# Minibinder mutations against a Rhodobacterales SH3 domain-containing protein

The target is an SH3 domain-containing protein from Rhodobacterales.

Target sequence: MTHIFSGTAAAVALTIACGAASAQQLDVPIFEHESDGQAANCSAGTVMGLKADGDGFLSIRSGPGGNYRKLGELHNGDRITIFNGSGEWLGIAIPGGQIDQGNACQRVGPRRQLTGSGLGWVHSNWVGDIIP

Starting binder: DYLKDVFLEILEKLEKEGIKITYKTFRALFIEYLKNDPEYKKRFKKKSFNDIQNEFKRAQIEVFIAAGLPDELASFFKQ

In silico complex, binder last:
């Protein structure tokens, strides 16, 4: 009975901190496509076409849709790495993210979930100059 | 075939300049070439991400095999 007392509530506060870190991750994971060793499994892309009379940014979302949590913003000219797509949405990494566990774009192997910081989903309408 | 022509030109450039053909050196050149090429932008503007990936894969395989460079191609994807 005393093991569930208010003292564990302080430990619960530490649990909240752990949960907050997890909640800022993706709601829909991004997967690196399988590679047979003959081609790259990611692409370069550039944010473009954002109008000055709009919000002026492209939202980075936790999943492939406008109703997913917003994780950050991109602007015209920002370069991104693209790993997969879902409908009109692209699974991407921002420059400087901590997702590279070696040569991610040159990896041979099965489809795998990407983890780390700087991952998110963006609408493909604002991504151009895609080059694998 | 537009991509094959571009890739062959890039392989010839790397060979003429004595630059080792690796994924990094090859891709750096085709990115530089294609990002400023209006013909690439026109042909690939409406293609899906997956379709672009598949077209690049096919063109790379065909050009490297035709050029007698299968070891270089295979080295692109080793860990």
């Amino acid at each position: 009975m005393t093991h569930i007392f208010s003292g564990t509530a302080a430990a619960v506060a530490l649990t909240i901190a752990c949960g907050a870190a997890s909640a800022q991750q993706l709601d829909v994971p991004i997967f690196e496509h399988e590679s047979d060793g003959q081609a790259a499994n990611c692409s370069a892309g550039t944010v473009m076409g954002l109008k000055a009379d709009g919000d002026g940014f492209l939202s980075i979302r936790s999943g492939p849709g406008g109703n997913y949590r917003k994780l950050g913003e991109l602007h015209n000219g920002d370069r991104i790495t693209i790993f997969n797509g879902s409908g009109e949405w692209l699974g991407i990494a921002i420059p400087g993210g901590q997702i590279d566990q070696g040569n991610a774009c040159q990896r041979v192997g099965p489809r795998r979930q990407l983890t780390g910081s700087g991952l998110g989903w963006v609408h493909s309408n604002w991504v151009g100059d895609i080059i694998p | 075939d537009y991509l094959k022509d571009v890739f062959l030109e890039i392989l010839e450039k790397l060979e003429k300049e004595g630059i080792k053909i690796t994924y990094k050196t090859f891709r750096a050149l085709f990115i530089e070439y294609l990002k400023n090429d209006p013909e690439y932008k026109k042909r690939f503007k409406k293609k899906s991400f997956n379709d672009i990936q598949n077209e690049f894969k096919r063109a790379q395989i065909e050009v490297f095999i035709a050029a007698g460079l299968p070891d270089e191609l295979a080295s692109f994807f080793k860990q």

All structures and binding effects here are computed predictions, not laboratory measurements.

## Mutant 1: Y23M, K35W, K41N

In the starting template, Tyr23 rests on target Ala40 and Gln106, Lys35 grazes target Asp129 and Ile131, and Lys41 forms a salt bridge with Asp129. The modelled interaction gets weaker, so the template stays. No reliable pose emerges, and the loss can't be assigned to any one mutation.

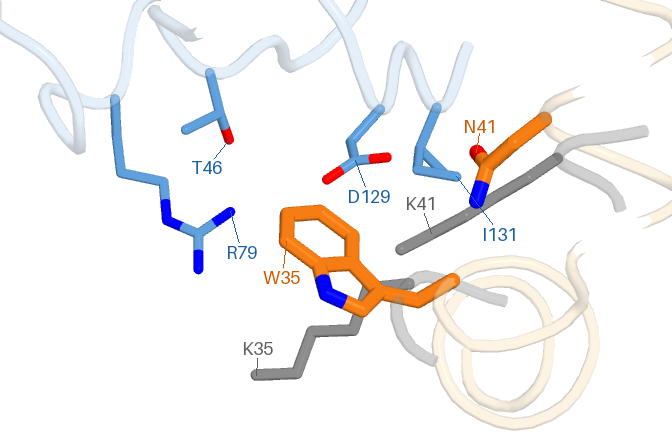
K35W and K41N near target Arg79, Asp129 and Ile131, with old side chains gray, new ones orange and target residues blue. The close-ups each come from a single predicted structure, whose polar contacts are dashed; the text follows the consensus of the predictions, so the two can differ.

## Mutant 2: T22S

Binder Thr22 sits in a loop with no consistent target contact. Serine weakens the predicted interaction and is dropped. The pose is uncertain, and contacts don't explain the result.

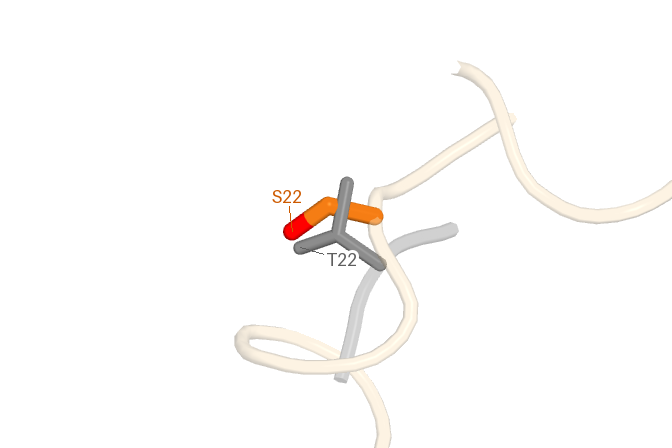
T22S, with no target residue near enough to draw.

## Mutant 3: Y23R

Tyr23, in binder helix 2, lies against target Ala40 and Gln106. With arginine, the modelled interaction is about the same, and tyrosine stays. Arg23 leans on target Ala39 instead, so its long side chain may replace some of the ring's packing.

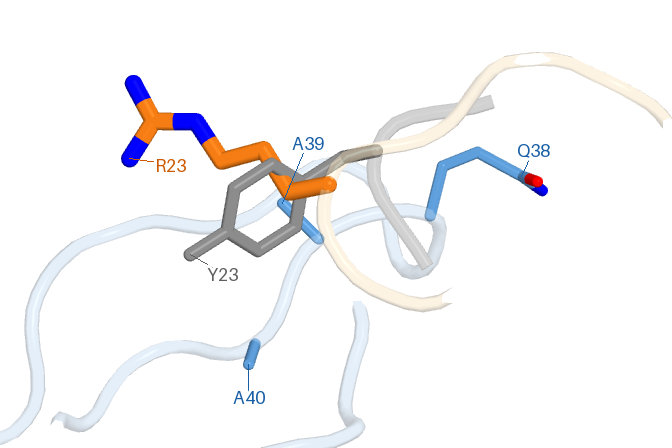
Y23R near target Gln38, Ala39 and Ala40, with the old binder overlaid on the new pose.

## Mutant 4: F77R

Binder loop residue Phe77 covers target Gly37 through Ala40. The modelled interaction gets stronger, making this the template. Arg77 contacts target Asp36 and Gly37 and hydrogen-bonds to the Asp36 backbone, while binder Tyr23 gains a hydrogen bond to target Ala40. A positive charge beside an aspartate plausibly helps in this background.

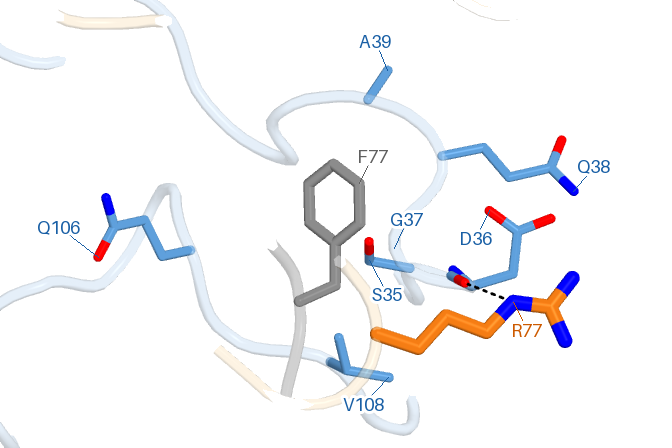
F77R beside target Asp36, Gly37, Gln38 and Ala39.

## Mutant 5: F30K, F49W, Q79N

Phe30 in binder helix 2 touches target Ile131. Phe49 in helix 4 sits on target Ser43, Ile82, Phe83, Asn84 and Leu90, while the binder's terminal Gln79 brushes target Gln106. The predicted interaction becomes much stronger, and all three mutations carry forward.

Lys30 hydrogen-bonds to the backbone of target Pro132, which ends the chain shown, so its charge may suit the terminal carboxylate. Trp49 covers the largely hydrophobic patch, reaches target His33 and hydrogen-bonds to Ser43, which a phenylalanine side chain cannot do. Asn79 remains peripheral. The first two look the likelier contributors, but none is tested alone.

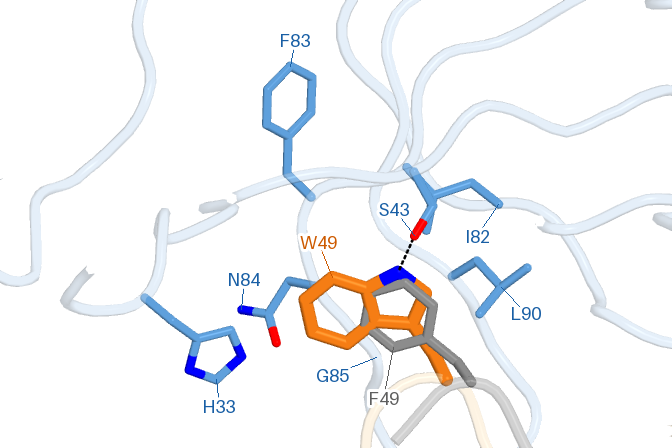
F49W among target His33, Ser43, Ile82, Phe83, Asn84 and Leu90.

## Mutant 6: I31F, Q53I

Binder Ile31 contacts target Ile131. Gln53, in binder helix 4, touches target Pro132 and hydrogen-bonds to Ser43 and the Ala40 backbone. This pair strengthens the modelled interaction and joins the template.

Phe31 stays on Ile131, while Ile53 gives up the hydrogen bonds and lies against target Asn41 and Pro132. Binder Trp49 also picks up contacts. Better nonpolar packing may be responsible, though the two mutations can't be separated here.

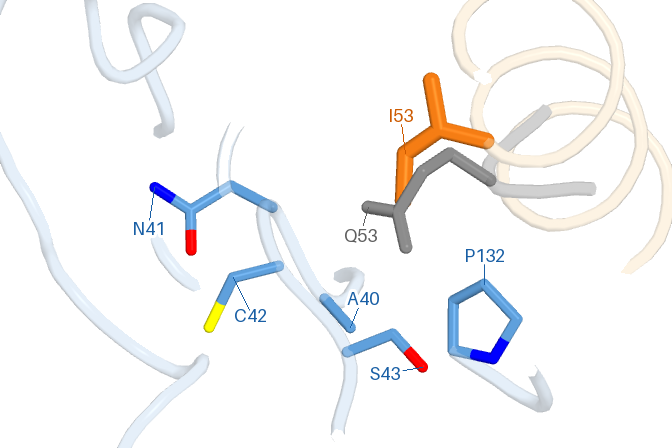
Q53I near target Ala40, Asn41, Ser43 and Pro132.

## Mutant 7: F31I, R77F

Binder Phe31 rests on target Ile131, and Arg77 holds target Asp36 through a salt bridge and a backbone hydrogen bond. Reverting both gives a weaker predicted interaction, so the template stands.

Ile31 still reaches Ile131, and Phe77 spreads over target Gly37 through Ala40 and Gln106. The cost could come from the smaller side chain at 31, the loss of arginine's polar contacts, or both.

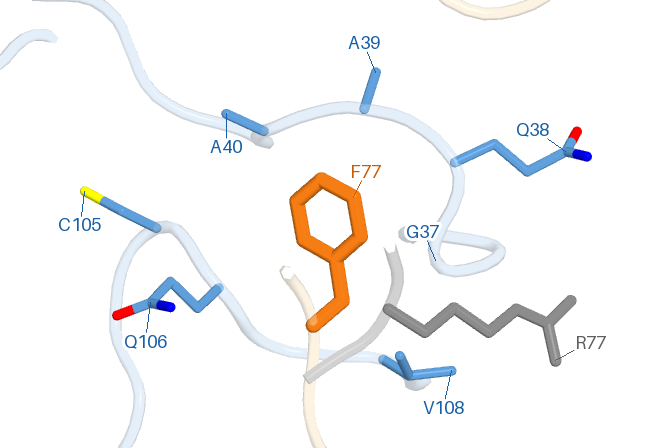
R77F against target Gly37, Gln38, Ala39, Ala40 and Gln106.

## Mutant 8: K30Y, W49L, F56Y

Binder Lys30 bonds to the target's Pro132 backbone, Trp49 covers the patch around target Ile82, and Phe56 lies on target Ile131 and Pro132. The modelled interaction gets much weaker, and nothing is kept. Without a dependable pose, I can only suggest that leucine underfills the patch or that the tyrosines fit poorly around the chain end.

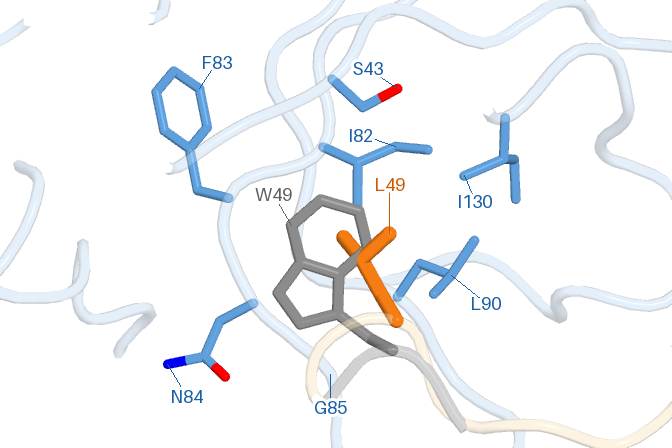
W49L overlaid on the earlier pose, near target Ser43, Ile82, Phe83 and Asn84.

## Mutant 9: K30E, K57L

Binder Lys30 hydrogen-bonds to target Pro132, while Lys57 in helix 4 touches target Ala39. Replacing both greatly weakens the predicted interaction, so the lysines stay.

Glu30 only skims target Ile131 and Pro132, and Leu57 makes no lasting contact. Glutamate can't donate lysine's hydrogen bond and may be repelled by the target's terminus, although K57L could also contribute.

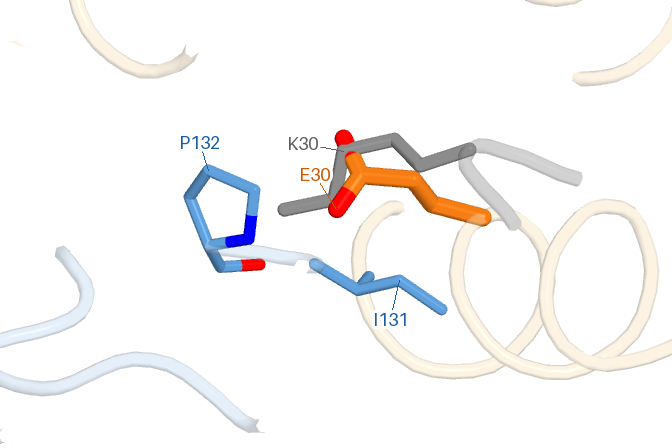
K30E beside target Ile131 and Pro132.

## Mutant 10: I53Q, R77F

Binder Ile53 sits against target Asn41 and Pro132, and Arg77 pairs with target Asp36. The modelled interaction comes out stronger, and this becomes the template.

Gln53 hydrogen-bonds to the backbones of target Ala40 and Cys42. Phe77 contacts target Gly37, Ala39, Gln106 and Val108, and binder Phe31 now reaches target Ala44. Since the comparisons in mutants 4 and 7 favor designs with Arg77, glutamine's hydrogen bonds are the likelier benefit, though the preference at 77 may depend on its surroundings.

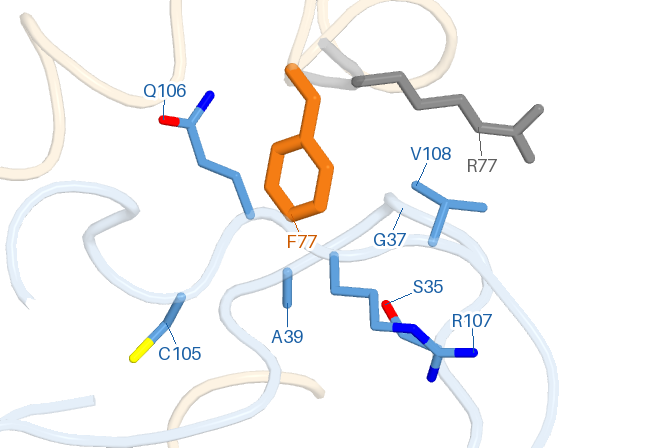
R77F among target Gly37, Ala39, Gln106 and Val108.

## Mutant 11: F77Q

Binder Phe77 spans target Gly37, Ala39, Gln106 and Val108. Glutamine makes the predicted interaction weaker and isn't kept. It hydrogen-bonds to the target's Asp36 backbone and touches Gly37 and Gln38, but leaves Gln106 and Val108. It probably offers neither the ring's packing nor arginine's charge.

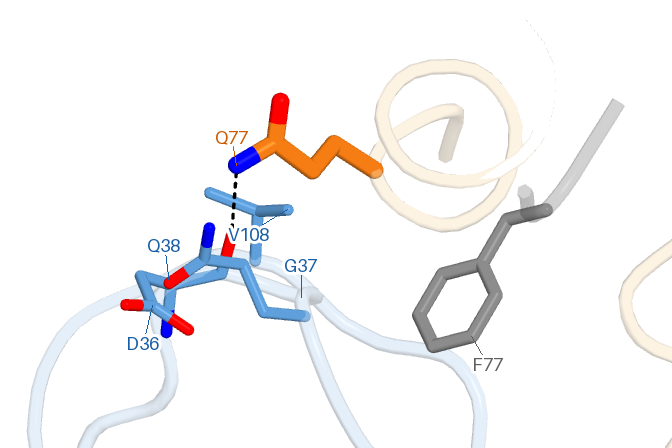
F77Q near target Asp36, Gly37 and Gln38, with the old binder overlaid on the new pose.

## Mutant 12: N36Y, F56W, I61N

Binder loop residue Asn36 grazes target Asp129. In helix 4, Phe56 contacts target Pro132 and Ile61 contacts target Gln38. The modelled interaction weakens sharply, leaving the template unchanged.

Tyr36 finds no stable partner, Trp56 lies on target Ile131 and Pro132, and Asn61 hardly reaches Gln38. Binder Leu34 and Gln60 also lose packing. Tryptophan may crowd its neighbors while asparagine removes useful nonpolar surface, but neither effect is isolated.

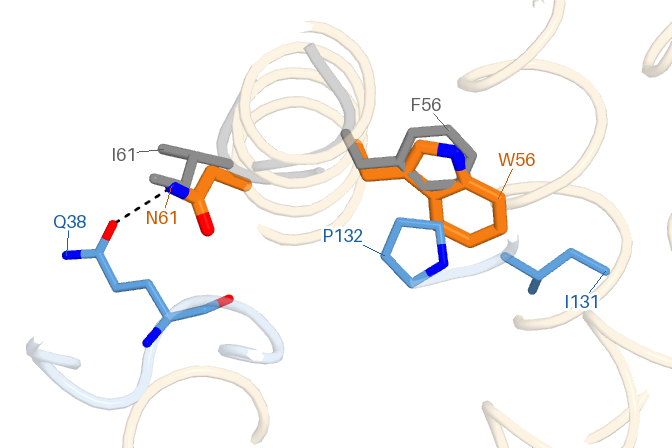
F56W and I61N with target Gln38, Ile131 and Pro132.

## Mutant 13: Y23I, K30L

Binder Tyr23 now nestles against target Ala40, Ala104, Cys105 and Gln106, hydrogen-bonding to the Ala104 backbone. Binder Lys30 holds target Pro132. The result is a much weaker predicted interaction, and both mutations are discarded.

The pose shifts, with Ile23 just brushing target Gly37 and Gln106 and Leu30 lacking any regular contact. Both replacements are shorter and have no side-chain hydrogen-bond donor, which probably loosens these anchor points.

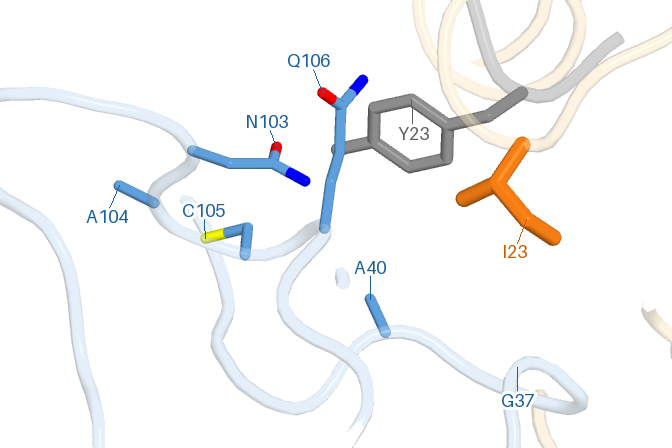
Y23I near target Gly37, Ala40, Ala104 and Gln106.

## Mutant 14: F31I, Q53M

Binder Phe31 touches target Ala44 and Ile131, while Gln53 bonds to the target backbone at Ala40 and Cys42. The modelled interaction gets weaker, so the template holds.

Ile31 scarcely meets Ile131, and Met53 rests on target Asn41, Cys42 and Pro132 without those hydrogen bonds. Either loss could matter. Taken with mutants 6 and 7, this suggests a preference for the larger ring at 31.

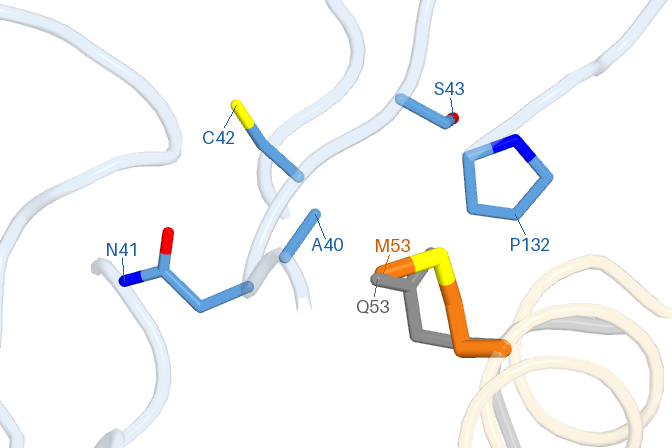
Q53M beside target Ala40, Asn41, Cys42 and Pro132.

## Mutant 15: F77L

Binder Phe77 bridges the target loops carrying Gly37 and Gln106. Leucine leaves the predicted interaction essentially unchanged, and the template keeps phenylalanine. Leu77 retains the same packing partners, and its backbone hydrogen-bonds to Gly37 and Gln106. Hydrophobic bulk seems sufficient here, even without a ring.

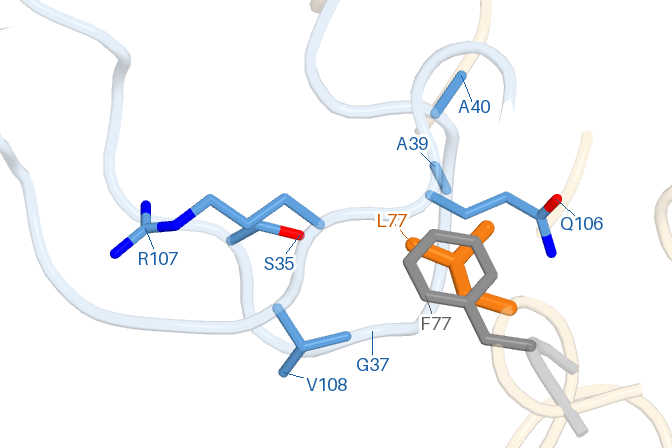
F77L among target Gly37, Ala39, Gln106 and Val108.

## Mutant 16: R27M

Arg27, in binder helix 2, makes only glancing contact with target Ala104. With methionine, the modelled interaction is much weaker, so arginine stays.

Met27 settles on target Ile131 and Pro132, while binder Gln53 and Gln60 lose some packing. These contacts don't account for so large a drop. Losing positive charge near the target's terminus is one possibility.

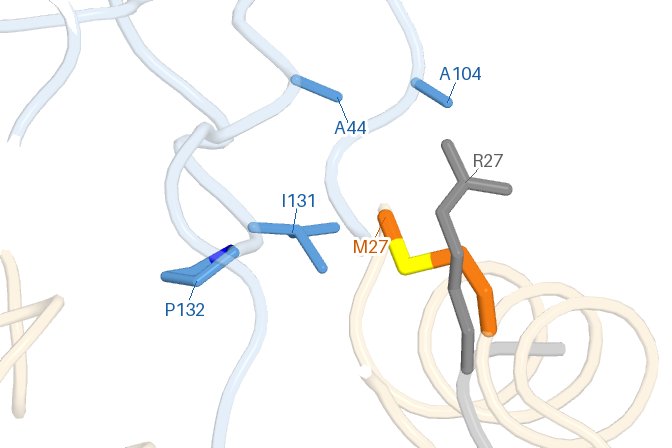
R27M near target Ala104, Ile131 and Pro132.

## The final template and what this target wants

The best design overall is mutant 10, which differs from the start by F30K, I31F, F49W and Q79N. Its modelled interaction is much stronger than the starting binder's, and its interface is confidently predicted.

Final binder: DYLKDVFLEILEKLEKEGIKITYKTFRALKFEYLKNDPEYKKRFKKKSWNDIQNEFKRAQIEVFIAAGLPDELASFFKN

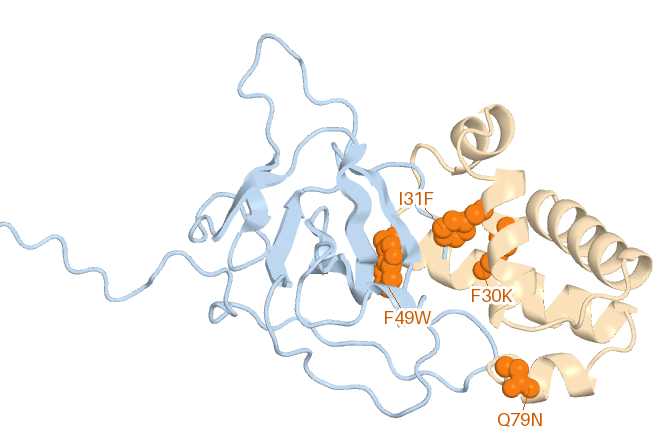
The final complex, with the target pale blue, the binder pale orange and side chains that differ from the start as orange spheres.

Around target Ile131 and Pro132, the predictions favor positive charge alongside hydrophobic packing. Binder Lys30 donates a hydrogen bond, while Phe31, Leu34, Ile52 and Phe56 supply the nonpolar surface. Binder Arg27 is also favored despite its minimal contact, a preference backed by a single mutation.

Elsewhere, they favor a large aromatic donor, Trp49, on the patch around target Ile82, and side chains that bond to the target backbone, such as Gln53 and Tyr23. Most of that evidence comes from combined mutations, and arginine is tolerated at 23 in the starting binder. Position 77 takes phenylalanine or leucine in the final template, while arginine helps in the starting one.

The predictions disfavor methionine at 27 and glutamine at 77. They also disfavor combinations that remove the lysine at 30, shrink 31 or 49, or enlarge Phe56. Even T22S weakens the modelled interaction, so a residue with little target contact isn't automatically safe to change.